The target is the copper chaperone PCu(A)C from Acetobacter, a member of a bacterial protein family that carries copper outside the cytoplasm. The binder is a nanobody of 121 residues. Both sequences are numbered sequentially, so the nanobody numbers may differ from antibody schemes.

Target sequence: MKLHAHLGILPALFAGLLVHTPAHAEDRDPGKSIPGQENAQKDIEITNVSMQLVRPAGHVYALYFTLTNKGENAHLVTNVSSASCRTLVGHHSDQESTSGTLSLFTHLSLPANTTLVFPHGGYHLLCLDPDPALKAGQNVTFTFSFLGGSSKDVTVAVDPGKATE

Starting nanobody: QVQLVESGGGLVQAGGSLRLSCAASGFTVSKYLMRWYRQAPGKEREWVAAILPGSGDTYYADSVKGRFTISRDNAKNTVYLQMNSLKPEDTAVYYCNVQKGQFSSGKEDYWGQGTQVTVSA

Backbone model:
Amino acid sequence: MKLHAHLGILPALFAGLLVHTPAHAEDRDPGKSIPGQENAQKDIEITNVSMQLVRPAGHVYALYFTLTNKGENAHLVTNVSSASCRTLVGHHSDQESTSGTLSLFTHLSLPANTTLVFPHGGYHLLCLDPDPALKAGQNVTFTFSFLGGSSKDVTVAVDPGKATE
Amino acid sequence: QVQLVESGGGLVQAGGSLRLSCAASGFTVSKYLMRWYRQAPGKEREWVAAILPGSGDTYYADSVKGRFTISRDNAKNTVYLQMNSLKPEDTAVYYCNVQKGQFSSGKEDYWGQGTQVTVSA
């Protein structure tokens, strides 16, 4: 046992073993290979969904929600869409809207066993080009699309609302 | 202007390998979600693989996991799909994709013209 270690240390230490171990160091940006993407709709729960008019003059609604990944694999939300909202953009309540802040999201990463909250007073989505007939009490359906091709719908009634963003 | 140009497709026997390239211009590949899709005749386009901006974490459809590898070369602004152990069911046009758009705003998805991969029995 120790005999092989001693022999490996002395000549093999400087011969081939040391050369081969560090010679082609792994990439310093080592991505993980993440499985299970076809099951995102089973792993992801969407809860605490609310929708409110937040800029009456501009007819802008906010969408608040909670995403919980109960699965063992990370997932990506690659789109959120609704027939009632032609444009949905990321926004933070404490920031003035700019083209930069309105385009914060191209995807949402959902790590395994993690809950992400999109609350009043934090990051949320803005519905900027809503159906003109949309009003308080009406139901709006949002489709959350995941990387692997699955999706999940949530339906929320527009709250007449007293919330600020 | 955003452009994506795929190359490296061809005819290969089952069990063979191919490497697809997606040369990008008009944006930096490491800053965006880059994806491969494929479309077989008479079927809908399906997702194959993705690589995250920054971290480089990779995601695969279950049908290709362990056989295909997505990677990128930031110096060449190019994304690759290494395809090993090819099967006849892998026969399709393969498309590179980048998503630069916001949610629901109409896709700011950009697609290449595709490269044909044909796997013979």
């Amino acid at each position: 046992m120790k005999l092989h270690a001693h022999l490996g240390i002395l000549p093999a230490l400087f011969a081939g073993l040391l050369v081969h171990t560090p010679a082609h160091a792994e990439d310093r940006d080592p991505g993980k290979s993440i499985p299970g993407q076809e099951n995102a709709q089973k792993d992801i729960e969407i809860t605490n969904v609310s929708m409110q008019l937040v800029r009456p003059a501009g007819h802008v609604y906010a969408l608040y929600f909670t995403l919980t990944n109960k699965g063992e694999n990370a997932h990506l939300v690659t789109n959120v869409s609704s027939a009632s909202c032609r444009t949905l953009v990321g926004h933070h309540s404490d920031q003035e809207s700019t083209s930069g802040t309105l385009s914060l999201f191209t995807h949402l990463s959902l790590p395994a066993n993690t809950t992400l909250v999109f609350p009043h007073g934090g990051y949320h989505l803005l519905c900027l080009d809503p159906d003109p007939a949309l009003k308080a009490g009406q139901n709006v359906t949002f489709t959350f699309s995941f990387l692997g091709g699955s999706s999940k719908d949530v339906t929320v009634a527009v709250d007449p609302g007293k919330a600020t963003e | 202007q955003v452009q994506l140009v795929e190359s490296g497709g061809g005819l290969v026997q089952a069990g063979g390998s191919l490497r697809l390239s997606c040369a990008a211009s008009g944006f930096t590949v490491s800053k965006y979600l880059m994806r491969w899709y494929r479309q077989a005749p008479g079927k809908e386009r399906e997702w194959v693989a993705a690589i995250l901006p920054g971290s480089g974490d990779t995601y695969y459809a279950d049908s290709v996991k362990g056989r295909f590898t997505i990677s990128r070369d930031n110096a060449k602004n190019t994304v690759y799909l290494q395809m090993n152990s090819l099967k006849p069911e892998d026969t399709a046009v393969y498309y590179c994709n980048v998503q630069k758009g916001q949610f629901s705003s109409g896709k700011e998805d950009y697609w290449g013209q595709g490269t044909q991969v044909t796997v013979s029995a």

Every structure here is computed, and each binding verdict is read from the interface of such a model; nothing was measured.

In the starting model, the nanobody lies across strands and loops of the target. CDR3 does much of the work. Its F103 sits among the target's T78, N79, V80, F105, T106, H107, L108 and L125, while S104 and S105 run alongside the target's N79, V80 and R86, joined by backbone hydrogen bonds. In CDR2, Y59 covers the target's I34, Q37, L76 and L147, and T58 bonds to K32 and I34. L33 of CDR1 and L52 of CDR2 rest on L76, and the framework residue W47 reaches Q37, L147 and G148. This design is the first reference, and each round below changes a few residues of the current one.

Round 1 combines S55->H, Y59->L and F103->I. S55, in CDR2, has no steady partner on the target, whereas Y59 and F103 hold the two greasy patches just described. S55->H + Y59->L + F103->I vs. the reference: much weaker, by prediction. The model no longer places the nanobody with confidence, so there are no new contacts to read. One likely reason is that isoleucine, smaller than phenylalanine and without a ring, fills the F103 pocket less well. The reference stays.

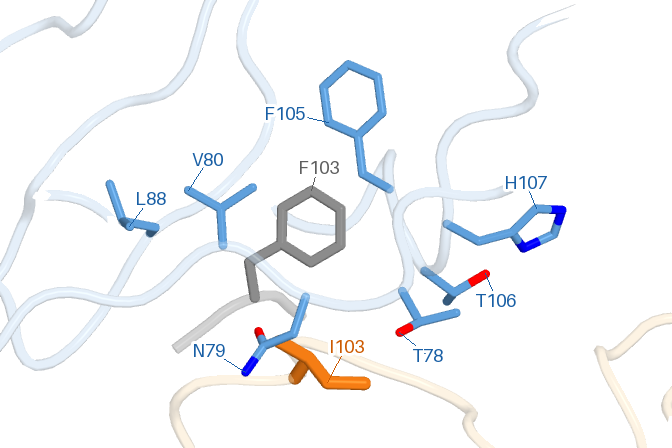
Close-up of F103->I laid onto the earlier pose, with the old side chain gray, the new one orange and target residues T78, N79, V80, L88, F105, T106 and H107 blue. Here and below, any dashes link polar atoms that lie close in one sampled model; a bond that most other predictions lack is treated as absent in the text.

Round 2 stays in CDR3 with G101->P, F103->N and G106->P. G101 lies lightly against the target's F105 and T106, G106 grazes R86, and F103 fills its pocket. It seems that the triple variant binds the target far less strongly than the reference, according to the model, which finds no reliable placement for it. Asparagine is polar, probably a poor match for a pocket lined by V80, F105 and L125. The two prolines may also contribute, and nothing here separates them. The reference is unchanged.

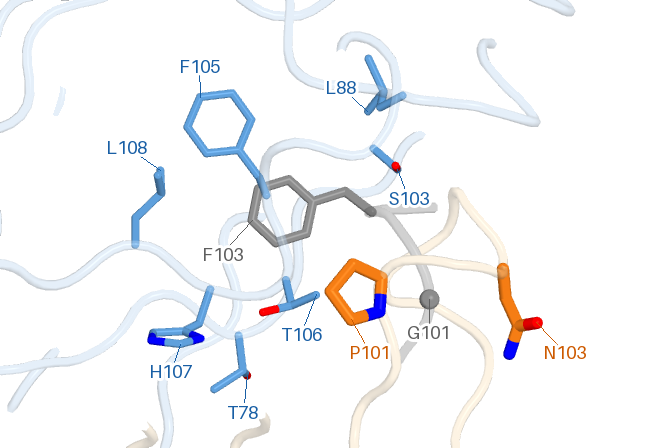
Close-up of F103->N and G101->P laid onto the earlier pose, with target residues T78, L88, S103, F105, T106, H107 and L108.

Round 3 tries S55->T, Y59->F and G101->V. The first touches a residue without a steady partner, the second removes only a hydroxyl from the ring over I34, Q37, L76 and L147, and the third gives a side chain to the glycine beside F105 and T106. The triple variant shows much poorer predicted binding, and its docked position is uncertain. Valine's added bulk at 101 may crowd the target, though the round does not isolate it. All three substitutions are dropped.

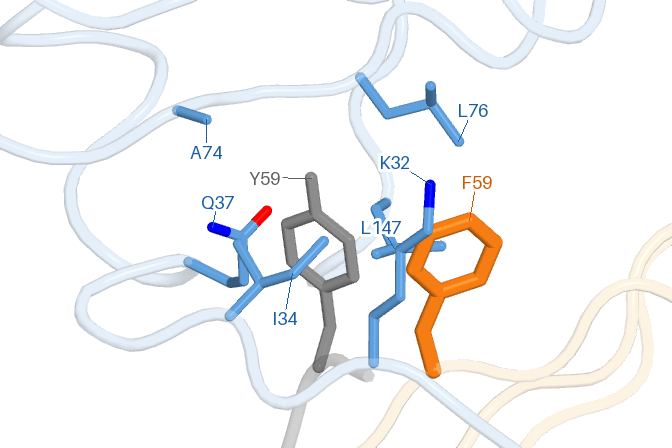
Close-up of Y59->F, with target residues K32, I34, Q37, A74, L76 and L147.

Round 4 pairs L33->S in CDR1 with F103->L and S105->R in CDR3. L33 rests on the target's L76, F103 fills its pocket, and S105 shares a backbone hydrogen bond with R86 and touches T87. Flag on L33->S + F103->L + S105->R: a probable large loss of predicted affinity. No dependable interface remains in the model. Arginine at 105 would bring a positive charge near the target's own R86, a likely source of repulsion, but the other two changes could matter as much. The reference holds.

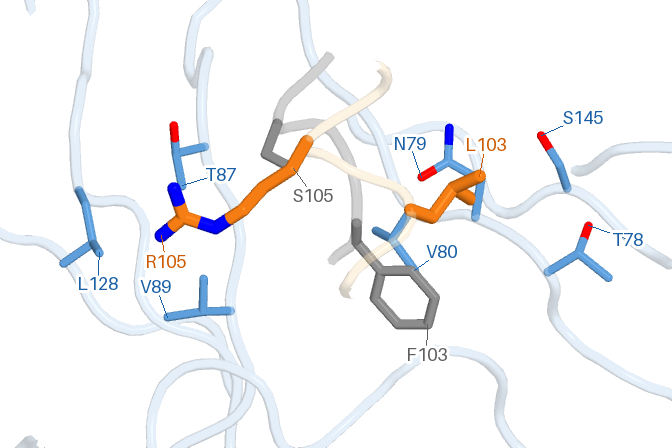
Close-up of F103->L and S105->R laid onto the earlier pose, with target residues T78, N79, V80, T87, V89, L128 and S145.

Round 5 brings S55->Y, Y59->R and F103->I. Again, S55 has no steady contact, while Y59 and F103 anchor separate patches. The combination, compared with the reference, is predicted to reduce affinity for the target greatly, and the nanobody's placement is lost. Arginine at 59 probably suits the greasy neighbors I34, L76 and L147 poorly because it is charged. F103->I is a second suspect. Nothing is carried forward.

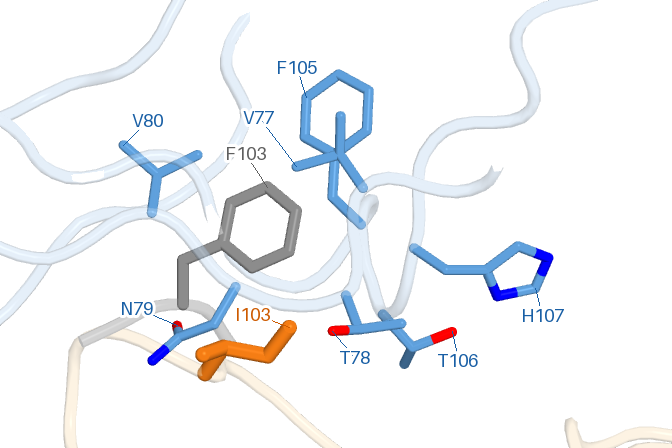
Close-up of F103->I laid onto the earlier pose, with target residues V77, T78, N79, V80, F105, T106 and H107.

Round 6 makes two substitutions, Y59->F and Q99->R. Y59 covers I34, Q37, L76 and L147; Q99, in CDR3, only brushes T78 and T106. Y59->F + Q99->R vs. the reference: stronger, in the computed ranking. F59 keeps all four of the tyrosine's contacts, and R99 now hydrogen-bonds to the target's N79 and lies against it. D57 of CDR2 also settles on I34. The longer, charged arginine plausibly helps by reaching a polar partner, but the pair was tested together and shares the credit. Both substitutions enter the reference.

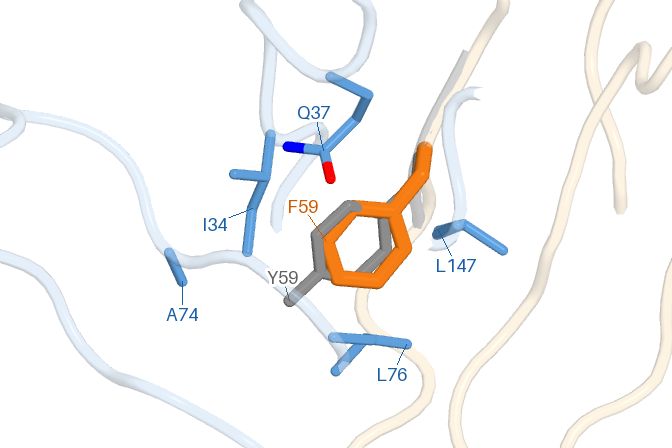
Close-up of Y59->F, with target residues I34, Q37, A74, L76 and L147.

Round 7 applies D57->I, Q102->E and S104->D. The side chain of D57 bonds to the backbone of the target's K32, Q102 touches T87 and V89, and the backbone of S104 bonds to N79. It seems that this variant binds the target far less strongly than the reference, as modelled, with no trustworthy pose. Isoleucine gives up the negative charge that likely suits D57's place beside the positively charged K32. The two new acids in CDR3 may do harm as well. The reference from round 6 remains.

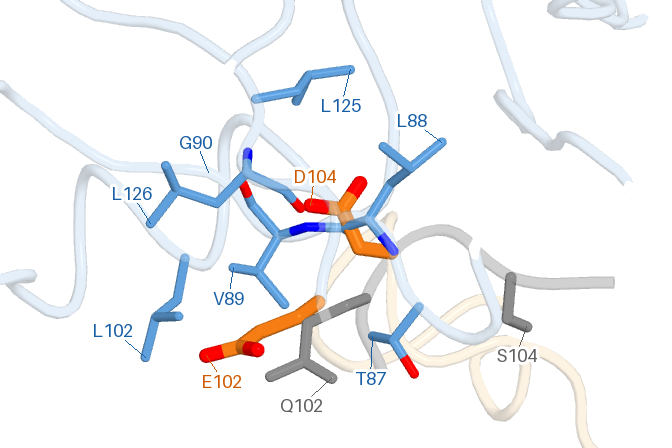
Close-up of S104->D and Q102->E laid onto the earlier pose, with target residues T87, L88, V89, G90, L102, L125 and L126.

Round 8 joins L33->I, S55->K and F103->V. L33 now meets both L76 and H107, S55 skims D29 and G31, and F103 still fills its pocket, with a backbone hydrogen bond to L88. The variant shows much poorer predicted binding, and its position on the target cannot be settled. Valine is far smaller than phenylalanine and probably leaves part of the pocket empty. The lysine near D29 offers opposite charges, yet the set as a whole fails to profit. The reference stands.

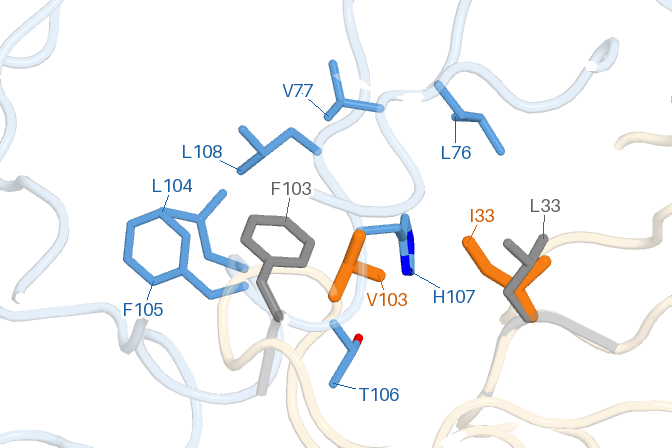
Close-up of F103->V and L33->I laid onto the earlier pose, with target residues L76, V77, L104, F105, T106, H107 and L108.

Round 9 changes G56->D in CDR2 with K100->L and Q102->G in CDR3. G56 lies loosely near D29 and G31, K100 near T106, and Q102 touches T87 and V89. Flag on G56->D + K100->L + Q102->G: a possible gain in predicted affinity, and a clear one. The new contacts are modest: D56 is near G31, L100 stays near T106, and G102 lightly meets L88 and F105. R99 even loses its bond to N79. These contacts do not explain the improvement, and no single substitution can claim it. All three are kept.

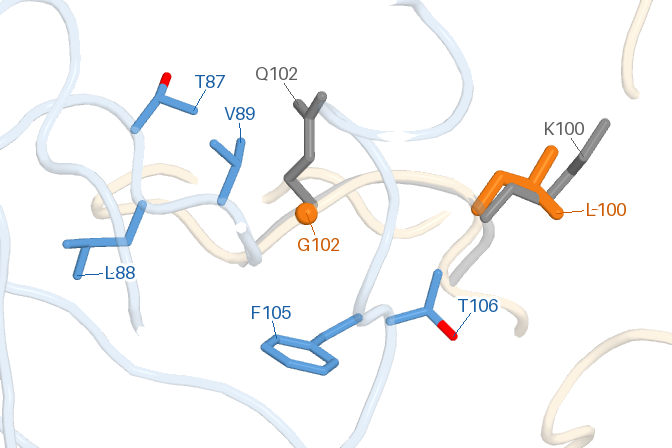
Close-up of Q102->G and K100->L, with target residues T87, L88, V89, F105 and T106.

Round 10 tests R99->N and F103->L. In the new reference, the side chain of R99 bonds to the backbone of T78, and F103 fills its pocket while its backbone pairs with L88. The double variant, compared with the reference, is predicted to reduce affinity for the target sharply, and no firm pose survives. Asparagine is shorter than arginine and may not reach T78, while leucine brings no ring to the pocket; the round cannot divide the blame. Neither is adopted.

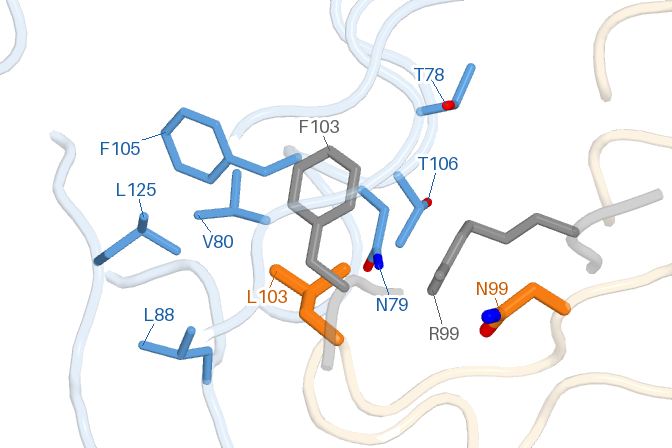
Close-up of F103->L and R99->N, with target residues T78, N79, V80, L88, F105, T106 and L125.

Round 11 sets S55->R and F59->I in CDR2 beside L100->D in CDR3. S55 skims G31, F59 covers I34, Q37, L76 and L147, and L100 lies near T106. S55->R + F59->I + L100->D vs. the reference: much weaker, by prediction, with the interface no longer resolved. Isoleucine lacks the flat ring that seems to suit the patch at 59, although the new charge at 100 may also count. The round 9 design remains the reference.

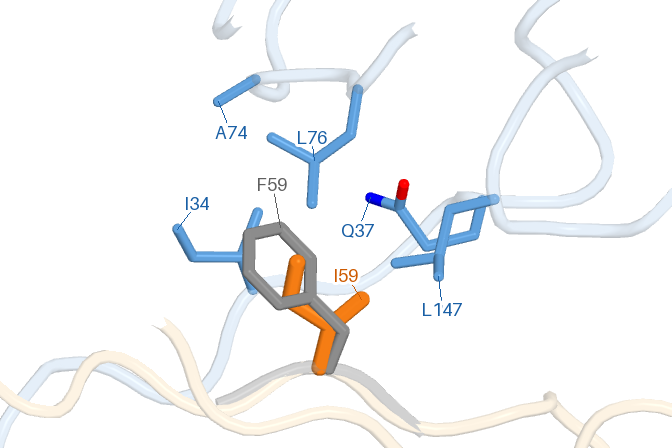
Close-up of F59->I laid onto the earlier pose, with target residues I34, Q37, A74, L76 and L147.

Round 12 assembles D57->K, F59->Y and F103->Y. D57 bonds to the backbone of K32 and touches I34, F59 covers its patch, and F103 its pocket. It seems that the variant binds the target far less strongly than the reference, in the model's estimate, and its placement is unreliable. Lysine at 57 would set a positive charge beside K32, a likely penalty. Tyrosine at 103 keeps a ring but adds a polar hydroxyl, which may also hurt. The reference is retained.

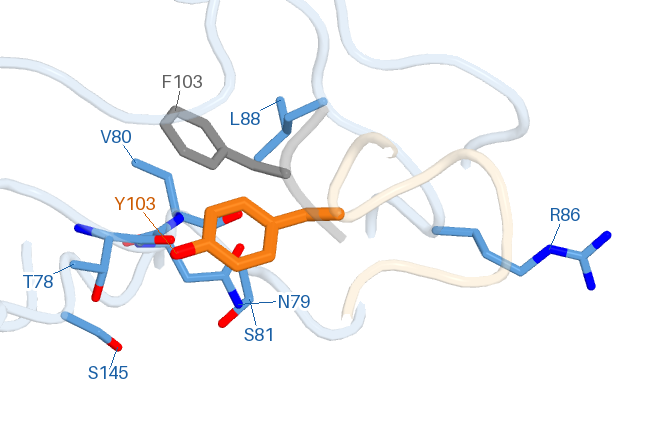
Close-up of F103->Y laid onto the earlier pose, with target residues T78, N79, V80, S81, R86, L88 and S145.

Round 13 alters L33->F, D56->Q and D57->N. L33 rests on L76 and H107, D56 lies near G31, and D57 bonds to K32. The variant shows much poorer predicted binding, without a credible docked arrangement. Phenylalanine is bulkier than leucine and may not fit at 33, but asparagine also removes the charge at 57, so the cause stays open. No change is made.

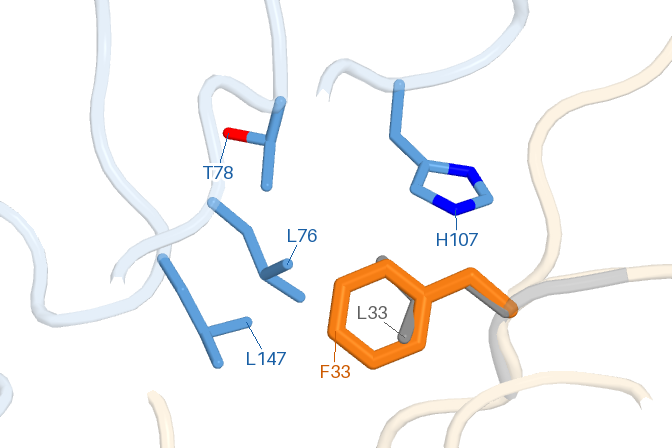
Close-up of L33->F laid onto the earlier pose, with target residues L76, T78, H107 and L147.

Round 14 takes up F103->D and S105->N. F103 fills the pocket, and the backbone of S105 bonds to that of R86. Flag on F103->D + S105->N: a probable large loss of predicted affinity. The modelled complex offers no secure interface. A negative charge is probably costly among V80, L88, F105 and L125. The part played by asparagine is unknown. The reference continues.

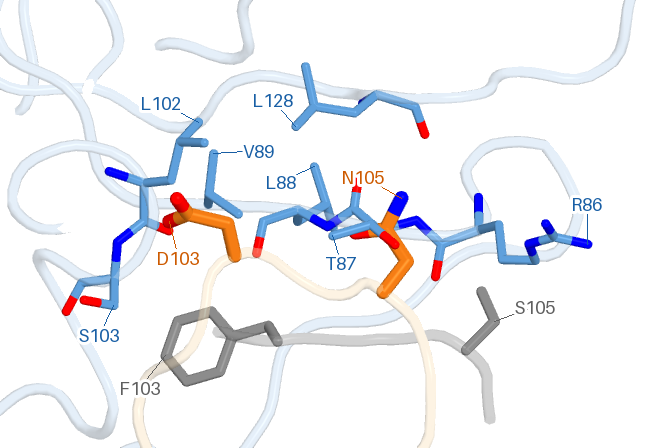
Close-up of F103->D and S105->N laid onto the earlier pose, with target residues R86, T87, L88, V89, L102, S103 and L128.

Round 15 edits only the tip of CDR2, with S55->R and D56->S. Both old residues lie loosely near the target's G31. The double variant, compared with the reference, is predicted to preserve affinity for the target. R55 gains a backbone hydrogen bond with G31, and S56 stays near the same glycine. The added bond brings no visible benefit, perhaps because this edge contributes little. The pair is not carried forward.

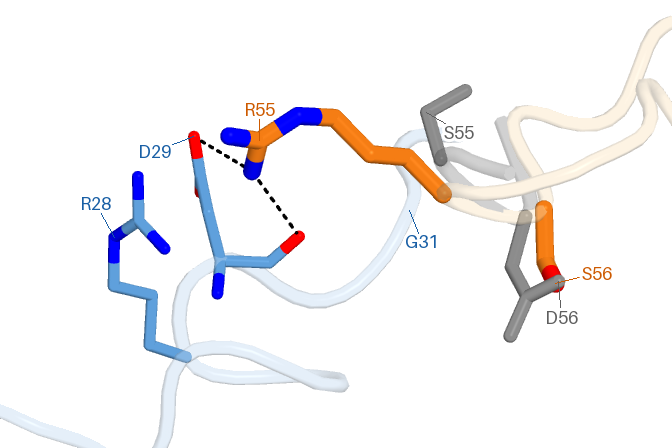
Close-up of D56->S and S55->R, with target residues R28, D29 and G31.

Round 16 unites F59->L and S104->I. F59 covers I34, Q37, L76 and L147, and the backbone of S104 bonds to N79. F59->L + S104->I vs. the reference: much weaker, by prediction. This time the complex can still be read. L59 keeps I34, Q37 and L147 but loses L76; I104 turns to V89, and its bond to N79 is gone. F103, though unaltered, loses its contact and backbone bond with L88. Leucine's lack of a ring may explain the thinner cover at 59, while the CDR3 losses remain tied to the pair.

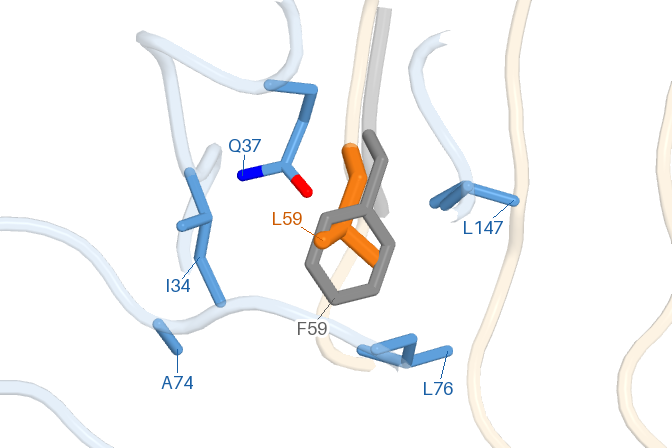
Close-up of F59->L, with target residues I34, Q37, A74, L76 and L147.

The overall best is therefore the round 9 design, which carries G56->D, Y59->F, Q99->R, K100->L and Q102->G and is predicted to bind much more strongly than the start.

Final nanobody: QVQLVESGGGLVQAGGSLRLSCAASGFTVSKYLMRWYRQAPGKEREWVAAILPGSDDTFYADSVKGRFTISRDNAKNTVYLQMNSLKPEDTAVYYCNVRLGGFSSGKEDYWGQGTQVTVSA

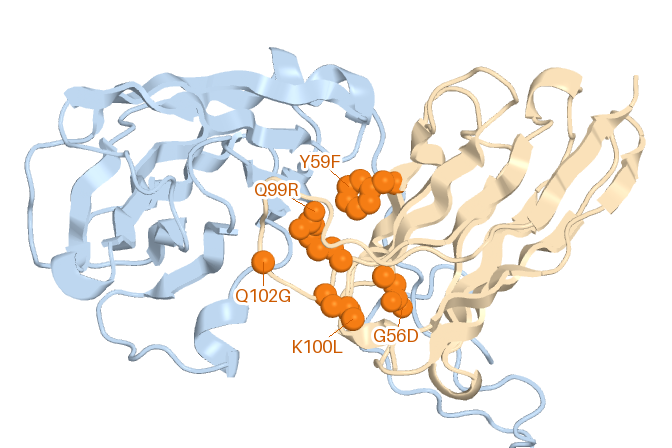
The whole final complex, with the target pale blue, the binder pale orange and the side chains that differ from the start shown as orange spheres.

What the predictions favor for this target is an aromatic, greasy anchor at each of two patches. At 103, the pocket around V80, L88, F105 and L125 appears to want phenylalanine: isoleucine, leucine, valine, asparagine, aspartate and tyrosine all appear in much weaker variants, though always with companions. At 59, a ring over I34, L76 and L147 looks best. Phenylalanine is in the final design and tyrosine served in the start, while leucine, isoleucine and arginine appear only in losing sets.

Around these anchors, the models favor aspartate at 57 beside K32, leucine at 33 against L76 and H107, and arginine at 99 near T78 and N79. Support for each is indirect, since every test included other changes. Serines at 104 and 105 are best left alone, as their backbones pair with N79 and R86 and each replacement came in a losing set. The same caution covers bulk at glycine 101.

The tip at 55 and 56 looks more forgiving, since changing both together left predicted affinity about level. At 102, glycine is accepted, while glutamate appears only in a losing set. Above all, the predictions advise against putting charge or polarity into the two greasy patches, or trading their rings for smaller side chains.